# Side-chain swaps in a minibinder against an alphaproteobacterial cupin

The starting design was a helical, 63-residue minibinder that lay with its first and third helices against a loop-rich surface of its target, a cupin from Alphaproteobacteria.

Target sequence: MQVLDHNTQPLEKWRDGVMTLMRASATVQSKQLCIFDQFCDPGLGAPMHIHAVEEVLEVYEGTAEIYLRNESMIVTANQSVLIPAGARHGFKNVGTGILRVRATLAAAIFEASYDDRNELSRRYVPQDA

Starting design: NFEENVFRIMVRAAEYKGLDVSESTIREIMAEARRQAGDDLNLWTDLIMQMYFEAAGLEWKKQ

The two are predicted to dock like this:
């Protein structure tokens, strides 16, 4: 049994004002799930993108505007949104404090196609070769 | 490069899920979806996934 202690795990900066904490992925031998938390400063979050797999976005703290295709919703603590595979989506912190979200993807790595191709599209690929 | 990135994530998703959908089938799906969607990006990606699930035998919203 492998226990991951996230209290000592370094945060990853995915973009300015967005820090990420890996919970589960292929880098810790997951076969089917990628789970990470994001801590987003006001006004920041994730640009519009897609995944080829389903995603659940859950808000733990703060207030998010979550975009799905041509619509959006305000989502707050203890609420979640199911993102269908292929659906264009994104989110931003619309509150005044930190936004804490958790993403769960039905794949062992994070992989995305962003509308704006400046963002790194793959994460948590094991470096074994 | 956006279109190529979409292709790559579709191929890898098929691998992770063990789906019998070839790279050539995914290319044809993306091209057909483009023919139907034109410049509508949301429609294009939605059509890709609809055709992909259909090709994989995973239809869930057809009815």
């Amino acid at each position: 049994m492998q226990v991951l202690d996230h209290n000592t795990q370094p945060l990853e900066k995915w973009r300015d004002g967005v820090m990420t904490l890996m919970r589960a992925s292929a880098t810790v031998q997951s076969k089917q799930l990628c789970i990470f938390d994001q801590f987003c400063d006001p006004g920041l979050g994730a640009p519009m993108h897609i995944h080829a797999v389903e995603e659940v976005l859950e808000v733990y703290e703060g207030t998010a505007e979550i975009y799905l295709r041509n619509e959006s919703m305000i989502v707050t603590a203890n609420q979640s949104v199911l993102i269908p595979a292929g659906a264009r989506h994104g989110f931003k912190n619309v509150g005044t404090g930190i936004l804490r979200v958790r993403a769960t993807l039905a794949a062992a790595i994070f992989e995305a196609s962003y509308d704006d191709r400046n963002e790194l599209s793959r994460r948590y690929v094991p470096q074994d070769a | 490069n956006f279109e190529e990135n979409v292709f790559r994530i579709m191929v890898r998703a098929a691998e992770y899920k063990g789906l019998d959908v070839s790279e050539s089938t995914i290319r044809e799906i993306m091209a057909e979806a483009r023919r139907q969607a034109g410049d509508d990006l949301n429609l294009w990606t939605d059509l890709i996934m609809q055709m992909y699930f259909e090709a994989a035998g995973l239809e869930w919203k057809k009815q």

On binder helix 1, V6, I9 and A13 covered target I50 to A52, while R12 formed a salt bridge with target E111. On helix 3, N42 hydrogen-bonded to target N70 and R88, D46 paired with target R69, and M49 rested on target A52, A85 and G86.

All structures were modeled, so every binding effect is a prediction rather than a measurement. Swaps were made in the parent sequence, meaning the best binder at that point.

## 1. R8Q

Binder R8, on helix 1, had no stable target contact. Engineered into the parent sequence, R8Q was predicted to tighten binding and was kept. Q8 also lacked a partner, so contacts did not explain the gain; less positive charge near target R122 may have helped.

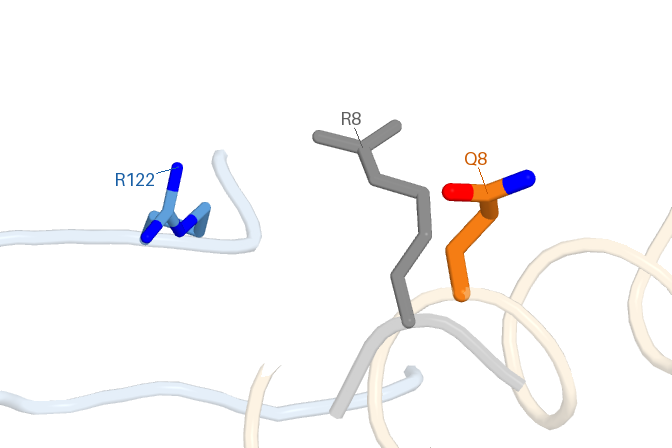
R8Q near target R122, with the old side chain gray, the new one orange and the target blue. The close-ups each come from a single predicted structure, whose polar contacts are dashed; the text goes by what most predictions agree on, which may be fewer bonds.

## 2. L41F+N42E

On helix 3, L41 touched target R88, while N42 engaged target R69, N70 and R88. In our screen, L41F+N42E was predicted to weaken binding greatly and was discarded. No reliable pose emerged. Either larger side chain may have crowded this polar site.

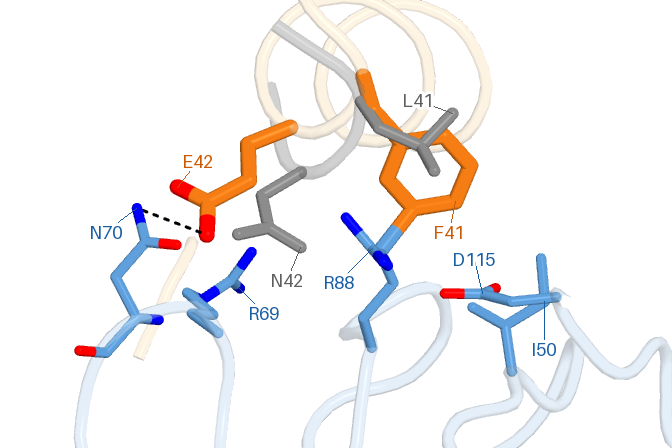
L41F+N42E with target R69, N70 and R88.

## 3. F2Y+Y16W

Both swaps lay on helix 1, where F2 touched target S113 and Y114, and Y16 grazed target K31, A108 and I109. Predicted affinity was essentially neither raised nor lowered, and the parent sequence stayed. Y2 met target Y114 and D115, and W16 met target A26, A108 and I109, apparently an even exchange.

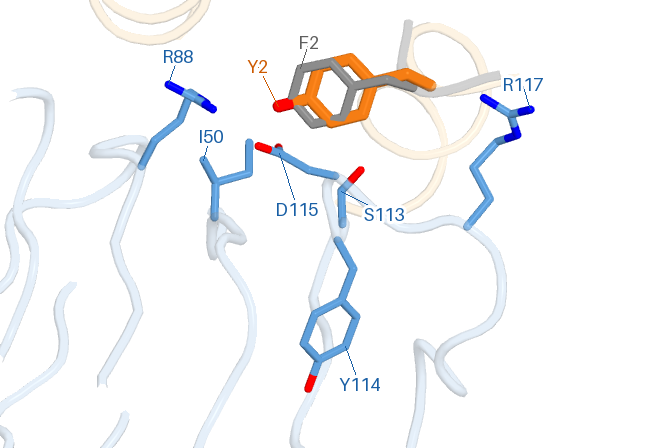
F2Y with target S113, Y114 and D115.

## 4. K17L+A31V

K17 on helix 1 hydrogen-bonded to the target A106 backbone; A31 on helix 2 had no lasting contact. Introducing K17L+A31V preserved modeled binding, and neither swap was kept. L17 leaned on target V53, so a nonpolar contact may have offset the lost bond.

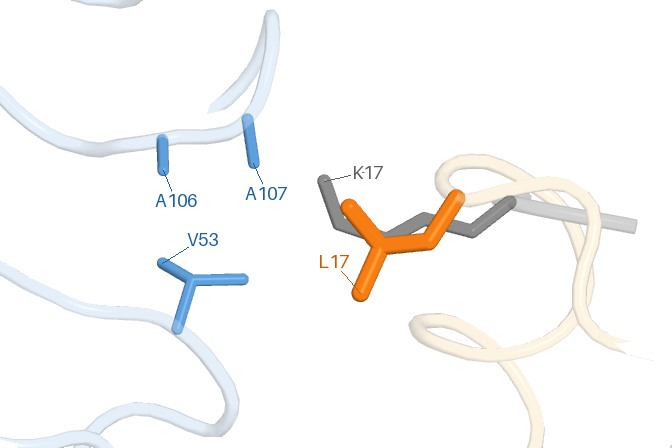
K17L with target V53 and A106.

## 5. V6M+R12Y

On helix 1, V6 touched target I50, and R12 paired with target E111 beside the like-charged R122. V6M+R12Y was predicted to weaken binding and was dropped. The pose was uncertain; losing the salt bridge or crowding target I50 could have been responsible.

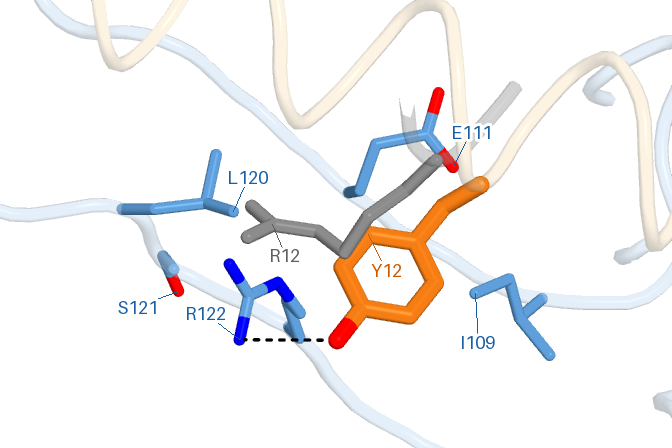
R12Y with target E111 and R122.

## 6. N42H

This swap replaced only the binder asparagine that touched target R69 and hydrogen-bonded to target N70 and R88. Computed affinity fell, and N42 stayed. The variant could not be placed reliably. A bulkier ring probably could not reproduce the small amide's bonding geometry.

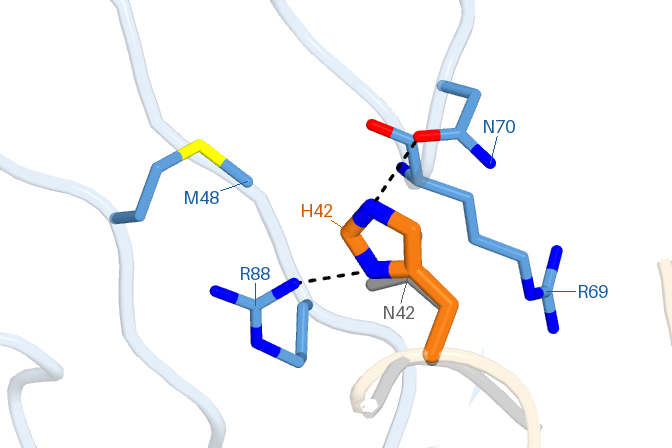
N42H with target R69, N70 and R88.

## 7. N1V+N42D

The binder's terminal N1 brushed target R117, and N42 bonded to target N70 and R88. Built into the parent sequence, N1V+N42D loosened predicted binding and was rejected. No dependable pose resulted. Aspartate matches asparagine in size but lacks its side-chain hydrogen-bond donor, which may have mattered.

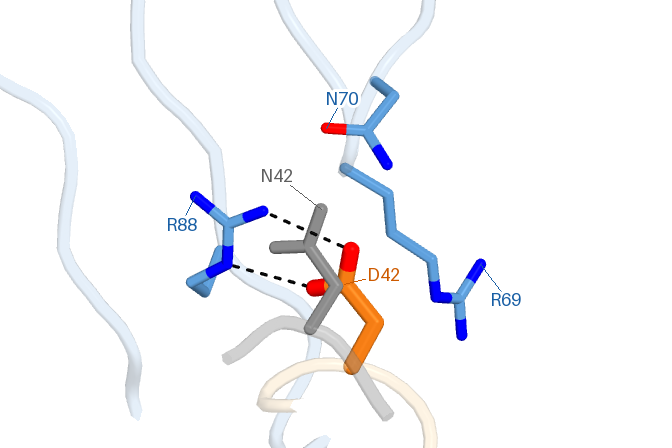
N42D with target R69, N70 and R88.

## 8. F2L+N5S

Early in helix 1, F2 lay against target S113 and Y114, and N5 grazed target S113 and R117. F2L+N5S was predicted to leave binding about unchanged and was not adopted. L2 made only glancing contacts, while S5 hydrogen-bonded to target S113, perhaps compensating for the lost ring.

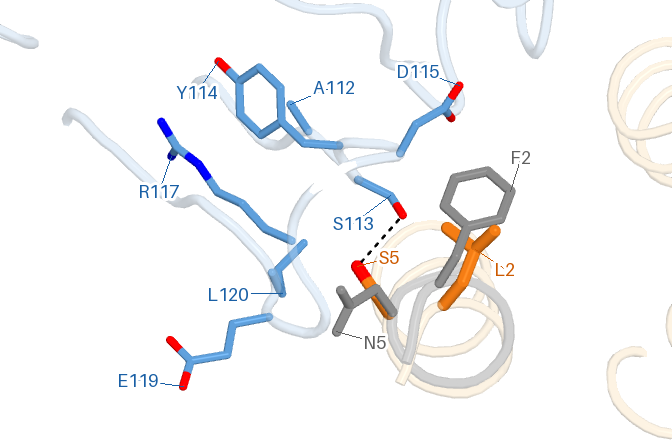
F2L+N5S with target S113, Y114 and R117.

## 9. F2K

Here lysine replaced the binder ring that met target S113 and Y114. Expected affinity remained level, and F2 stayed. K2 bonded to the target Y114 backbone and formed a salt bridge with target D115, suggesting that polar contacts could substitute for aromatic packing.

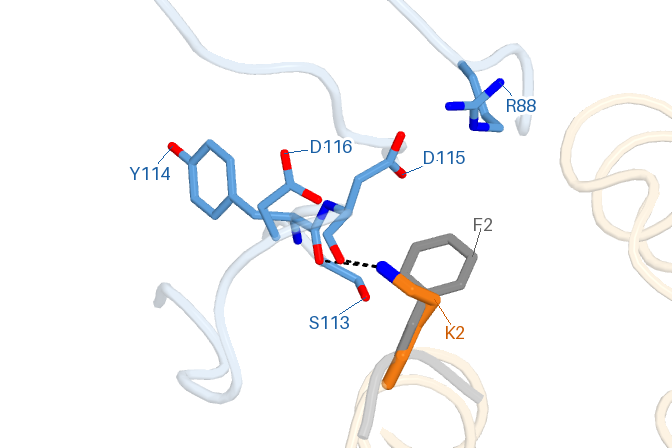
F2K with target Y114 and D115.

## 10. K17P+N42D

Binder K17 bonded to the target A106 backbone, and N42 to target N70 and R88. Installing K17P+N42D loosened modeled binding, so both were discarded. The pose was unresolved. Proline may have distorted helix 1, although every variant lacking N42 had fared poorly.

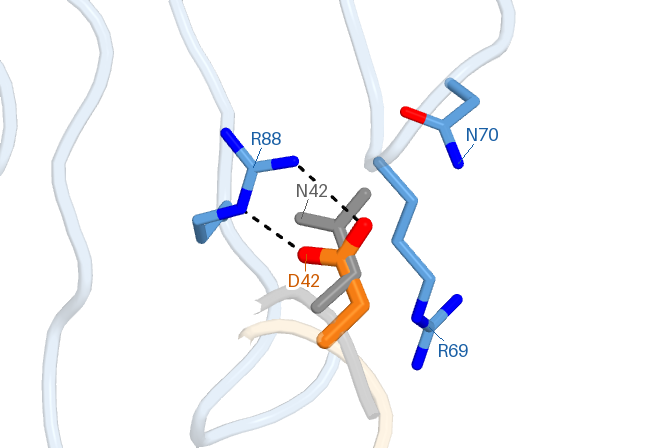
N42D beside target R69, N70 and R88.

## 11. F53Y+L58E

F53 on helix 3 touched target A85; L58, in the following loop, had no steady partner. F53Y+L58E was predicted to strengthen binding greatly and was carried forward. Y53 hydrogen-bonded to the target A52 backbone. Binder N1, R12 and K17 gained contacts with target N118, I109 and V53, respectively, although R12 lost its salt bridge. The added hydroxyl was a plausible contributor, but its effect was not separated from that of E58.

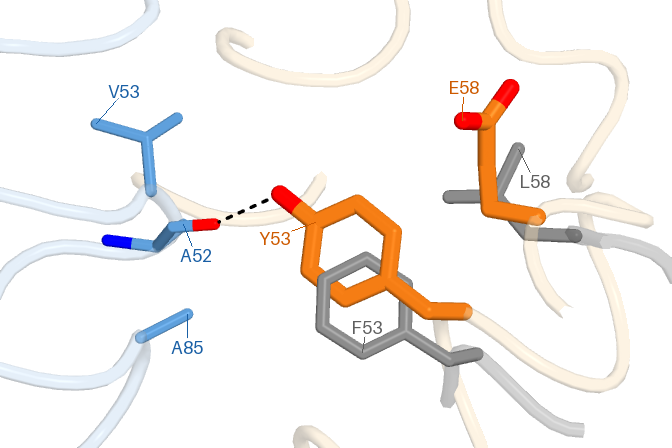
F53Y+L58E with target A52, V53 and A85.

## 12. F2R+I9S

Binder F2 lay along target S113 to D115, and I9 nestled among target I50, H51, A52 and E111. With F2R+I9S, predicted affinity was lowered, and the pair was dropped. R2 bonded to the target D115 backbone and S9 to target E111, probably a poor return for the lost nonpolar packing.

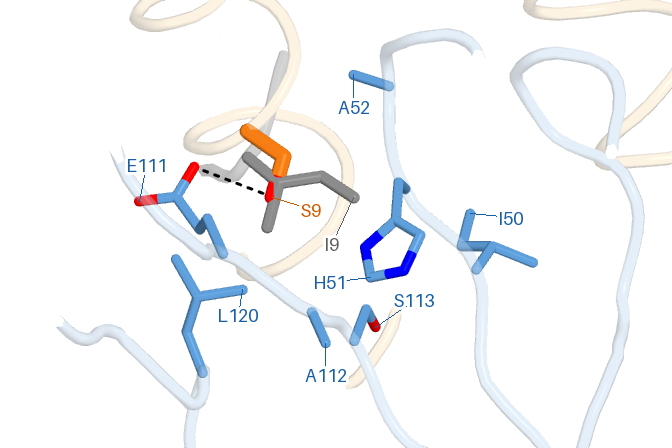
I9S with target I50, H51, A52 and E111.

## 13. Y16V+M49R

Binder Y16 touched target I109, and M49 covered target A52, A85 and G86. Engineered into the parent sequence, Y16V+M49R loosened computed binding sharply and was rejected. The binder shifted, and V16 only skimmed target V53. R49 bonded to the target A85 backbone but approached target R69. Charge repulsion and the missing ring may both have contributed.

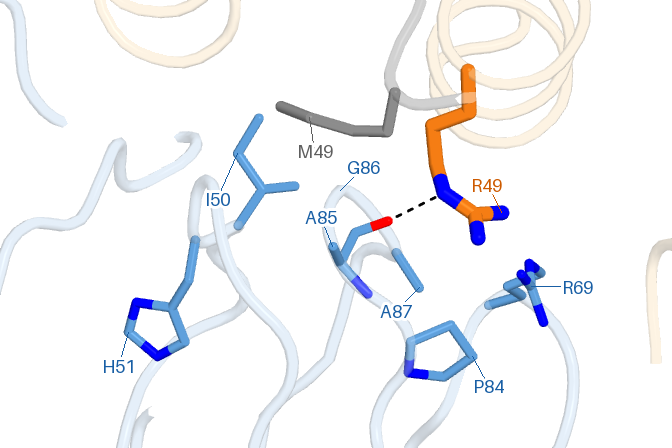
M49R with target R69, A85 and G86.

## 14. F2Y+L43E

Binder F2 contacted target S113 to D115 and, through its backbone, target N118; L43 on helix 3 had no stable contact. F2Y+L43E was predicted to strengthen binding and was retained. Y2 rested on target Y114 and D115, while E43 found no partner. These contacts did not explain the gain, though added negative charge may have suited the arginine-bearing site.

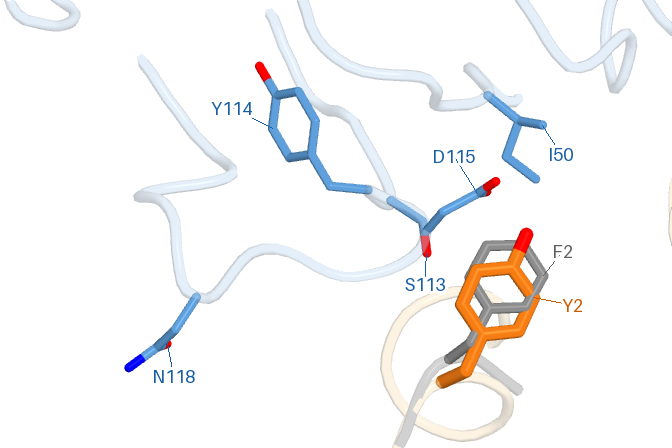
F2Y with target Y114, D115 and N118.

## 15. Y2F+S24E

Binder Y2 touched target Y114 and D115, while S24 on helix 2 had no lasting contact. With Y2F+S24E, modeled affinity fell, and the parent sequence stood. E24 stayed unengaged; F2 gained contact with target S113 as binder I9 lost it. Either swap could have been responsible.

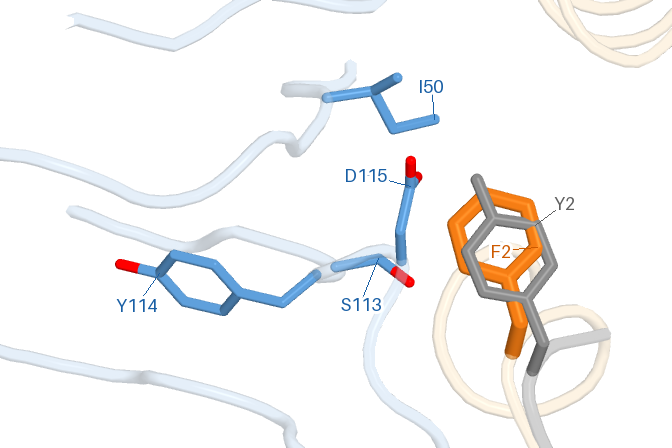
Y2F with target S113, Y114 and D115.

## 16. Y2F+K61E

Binder Y2, against target Y114 and D115, was changed along with K61, an unengaged tail residue. Introducing Y2F+K61E loosened predicted binding, and neither was kept. E61 found no partner. F2 reached target S113 and N118, while binder I9 again lost target S113, possibly at a cost.

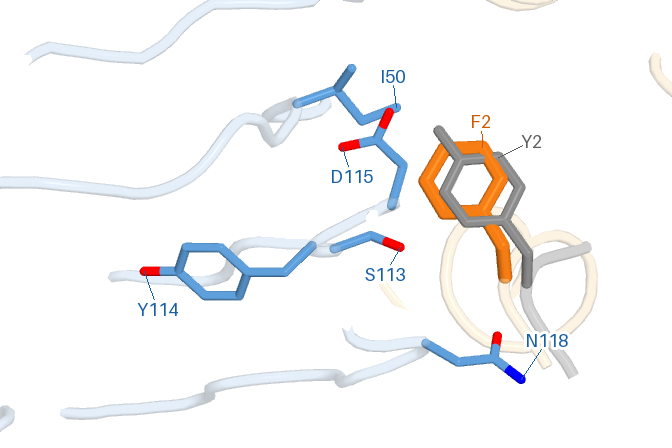
Y2F with target S113, D115 and N118.

## 17. Y2F+Q50E

Binder Y2 met target Y114 and D115; Q50 on helix 3 had no steady partner. Y2F+Q50E was predicted to weaken binding and was discarded. E50 made no stable contact, and F2 again took over target S113 from binder I9. The repeated losses suggested a preference for tyrosine in this background, although Y2F was never tested alone.

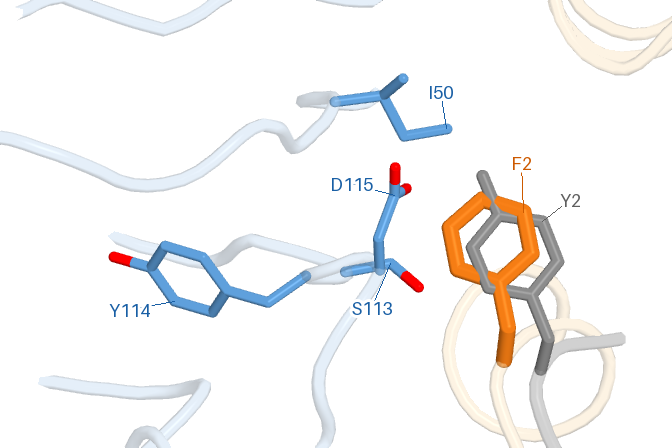
Y2F beside target S113, Y114 and D115.

## 18. Q50E+Y52Q

On helix 3, Q50 lacked a stable contact and Y52 grazed target A52. With Q50E+Y52Q, computed affinity rose, and both were kept. Neither new residue engaged the target steadily, but binder Y2 gained a hydrogen bond to target D115, and N5 one to the target N118 backbone. The benefit may have been indirect, through a reseating of helix 1.

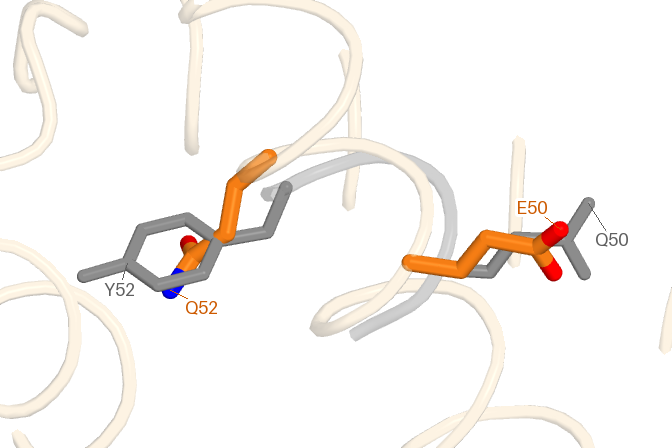
Q50E+Y52Q, with the old binder laid onto the new pose and no target residue close enough to draw.

## 19. N1S+I9L

Binder N1 shared a backbone hydrogen bond with target N118, and I9 sat among target I50 to A52, E111, A112 and L120. Built into the parent sequence, N1S+I9L loosened modeled binding and was rejected. S1 only brushed target N118, and L9 traded target H51 and A52 for S113. Isoleucine's branching may have fitted better, though the lost backbone bond could also have mattered.

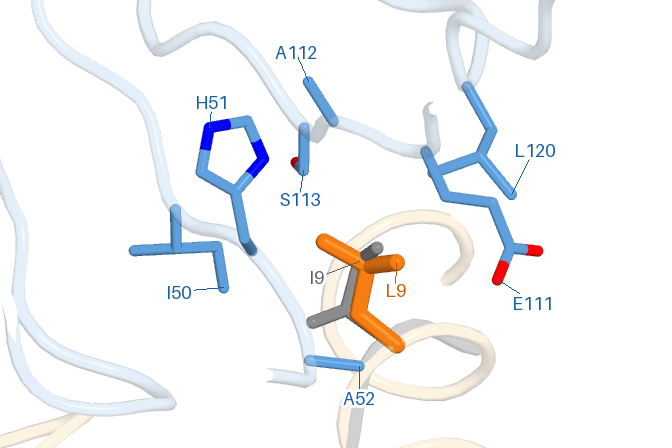
I9L with target I50, H51, A52 and S113.

## The final design and what the target favors

The best design came from trial 18. It carried F2Y+R8Q+L43E+Q50E+Y52Q+F53Y+L58E and was predicted to bind far better than the start, with a confidently modeled interface.

Final design: NYEENVFQIMVRAAEYKGLDVSESTIREIMAEARRQAGDDLNEWTDLIMEMQYEAAGEEWKKQ

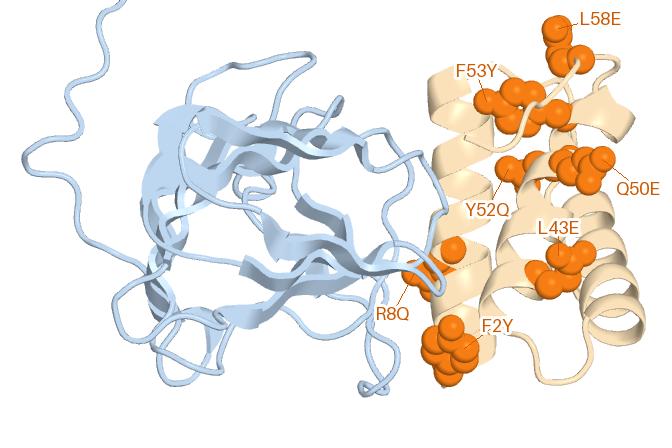
The final complex, with the target pale blue, the binder pale orange and side chains that differ from the start as orange spheres.

On helix 1, the predictions favored nonpolar V6, I9 and A13 over target I50 to A52, flanked by Y2 bonding to target D115, R12 pairing with target E111, and an aromatic residue at position 16. On helix 3, they favored the N42 amide at target N70 and R88, acidic D46 at target R69, and uncharged M49 over target A85 and G86. Y53 accompanied the largest gain, although its hydrogen bond was not evident in the final model.

Every retained change made the binder more negative at positions then lacking steady contact, but added glutamate did not guarantee improvement. The predictions disfavored replacing N42 and, on the evidence of paired swaps, replacing I9, enlarging V6 while removing R12, or placing a positive charge at position 49 beside target R69.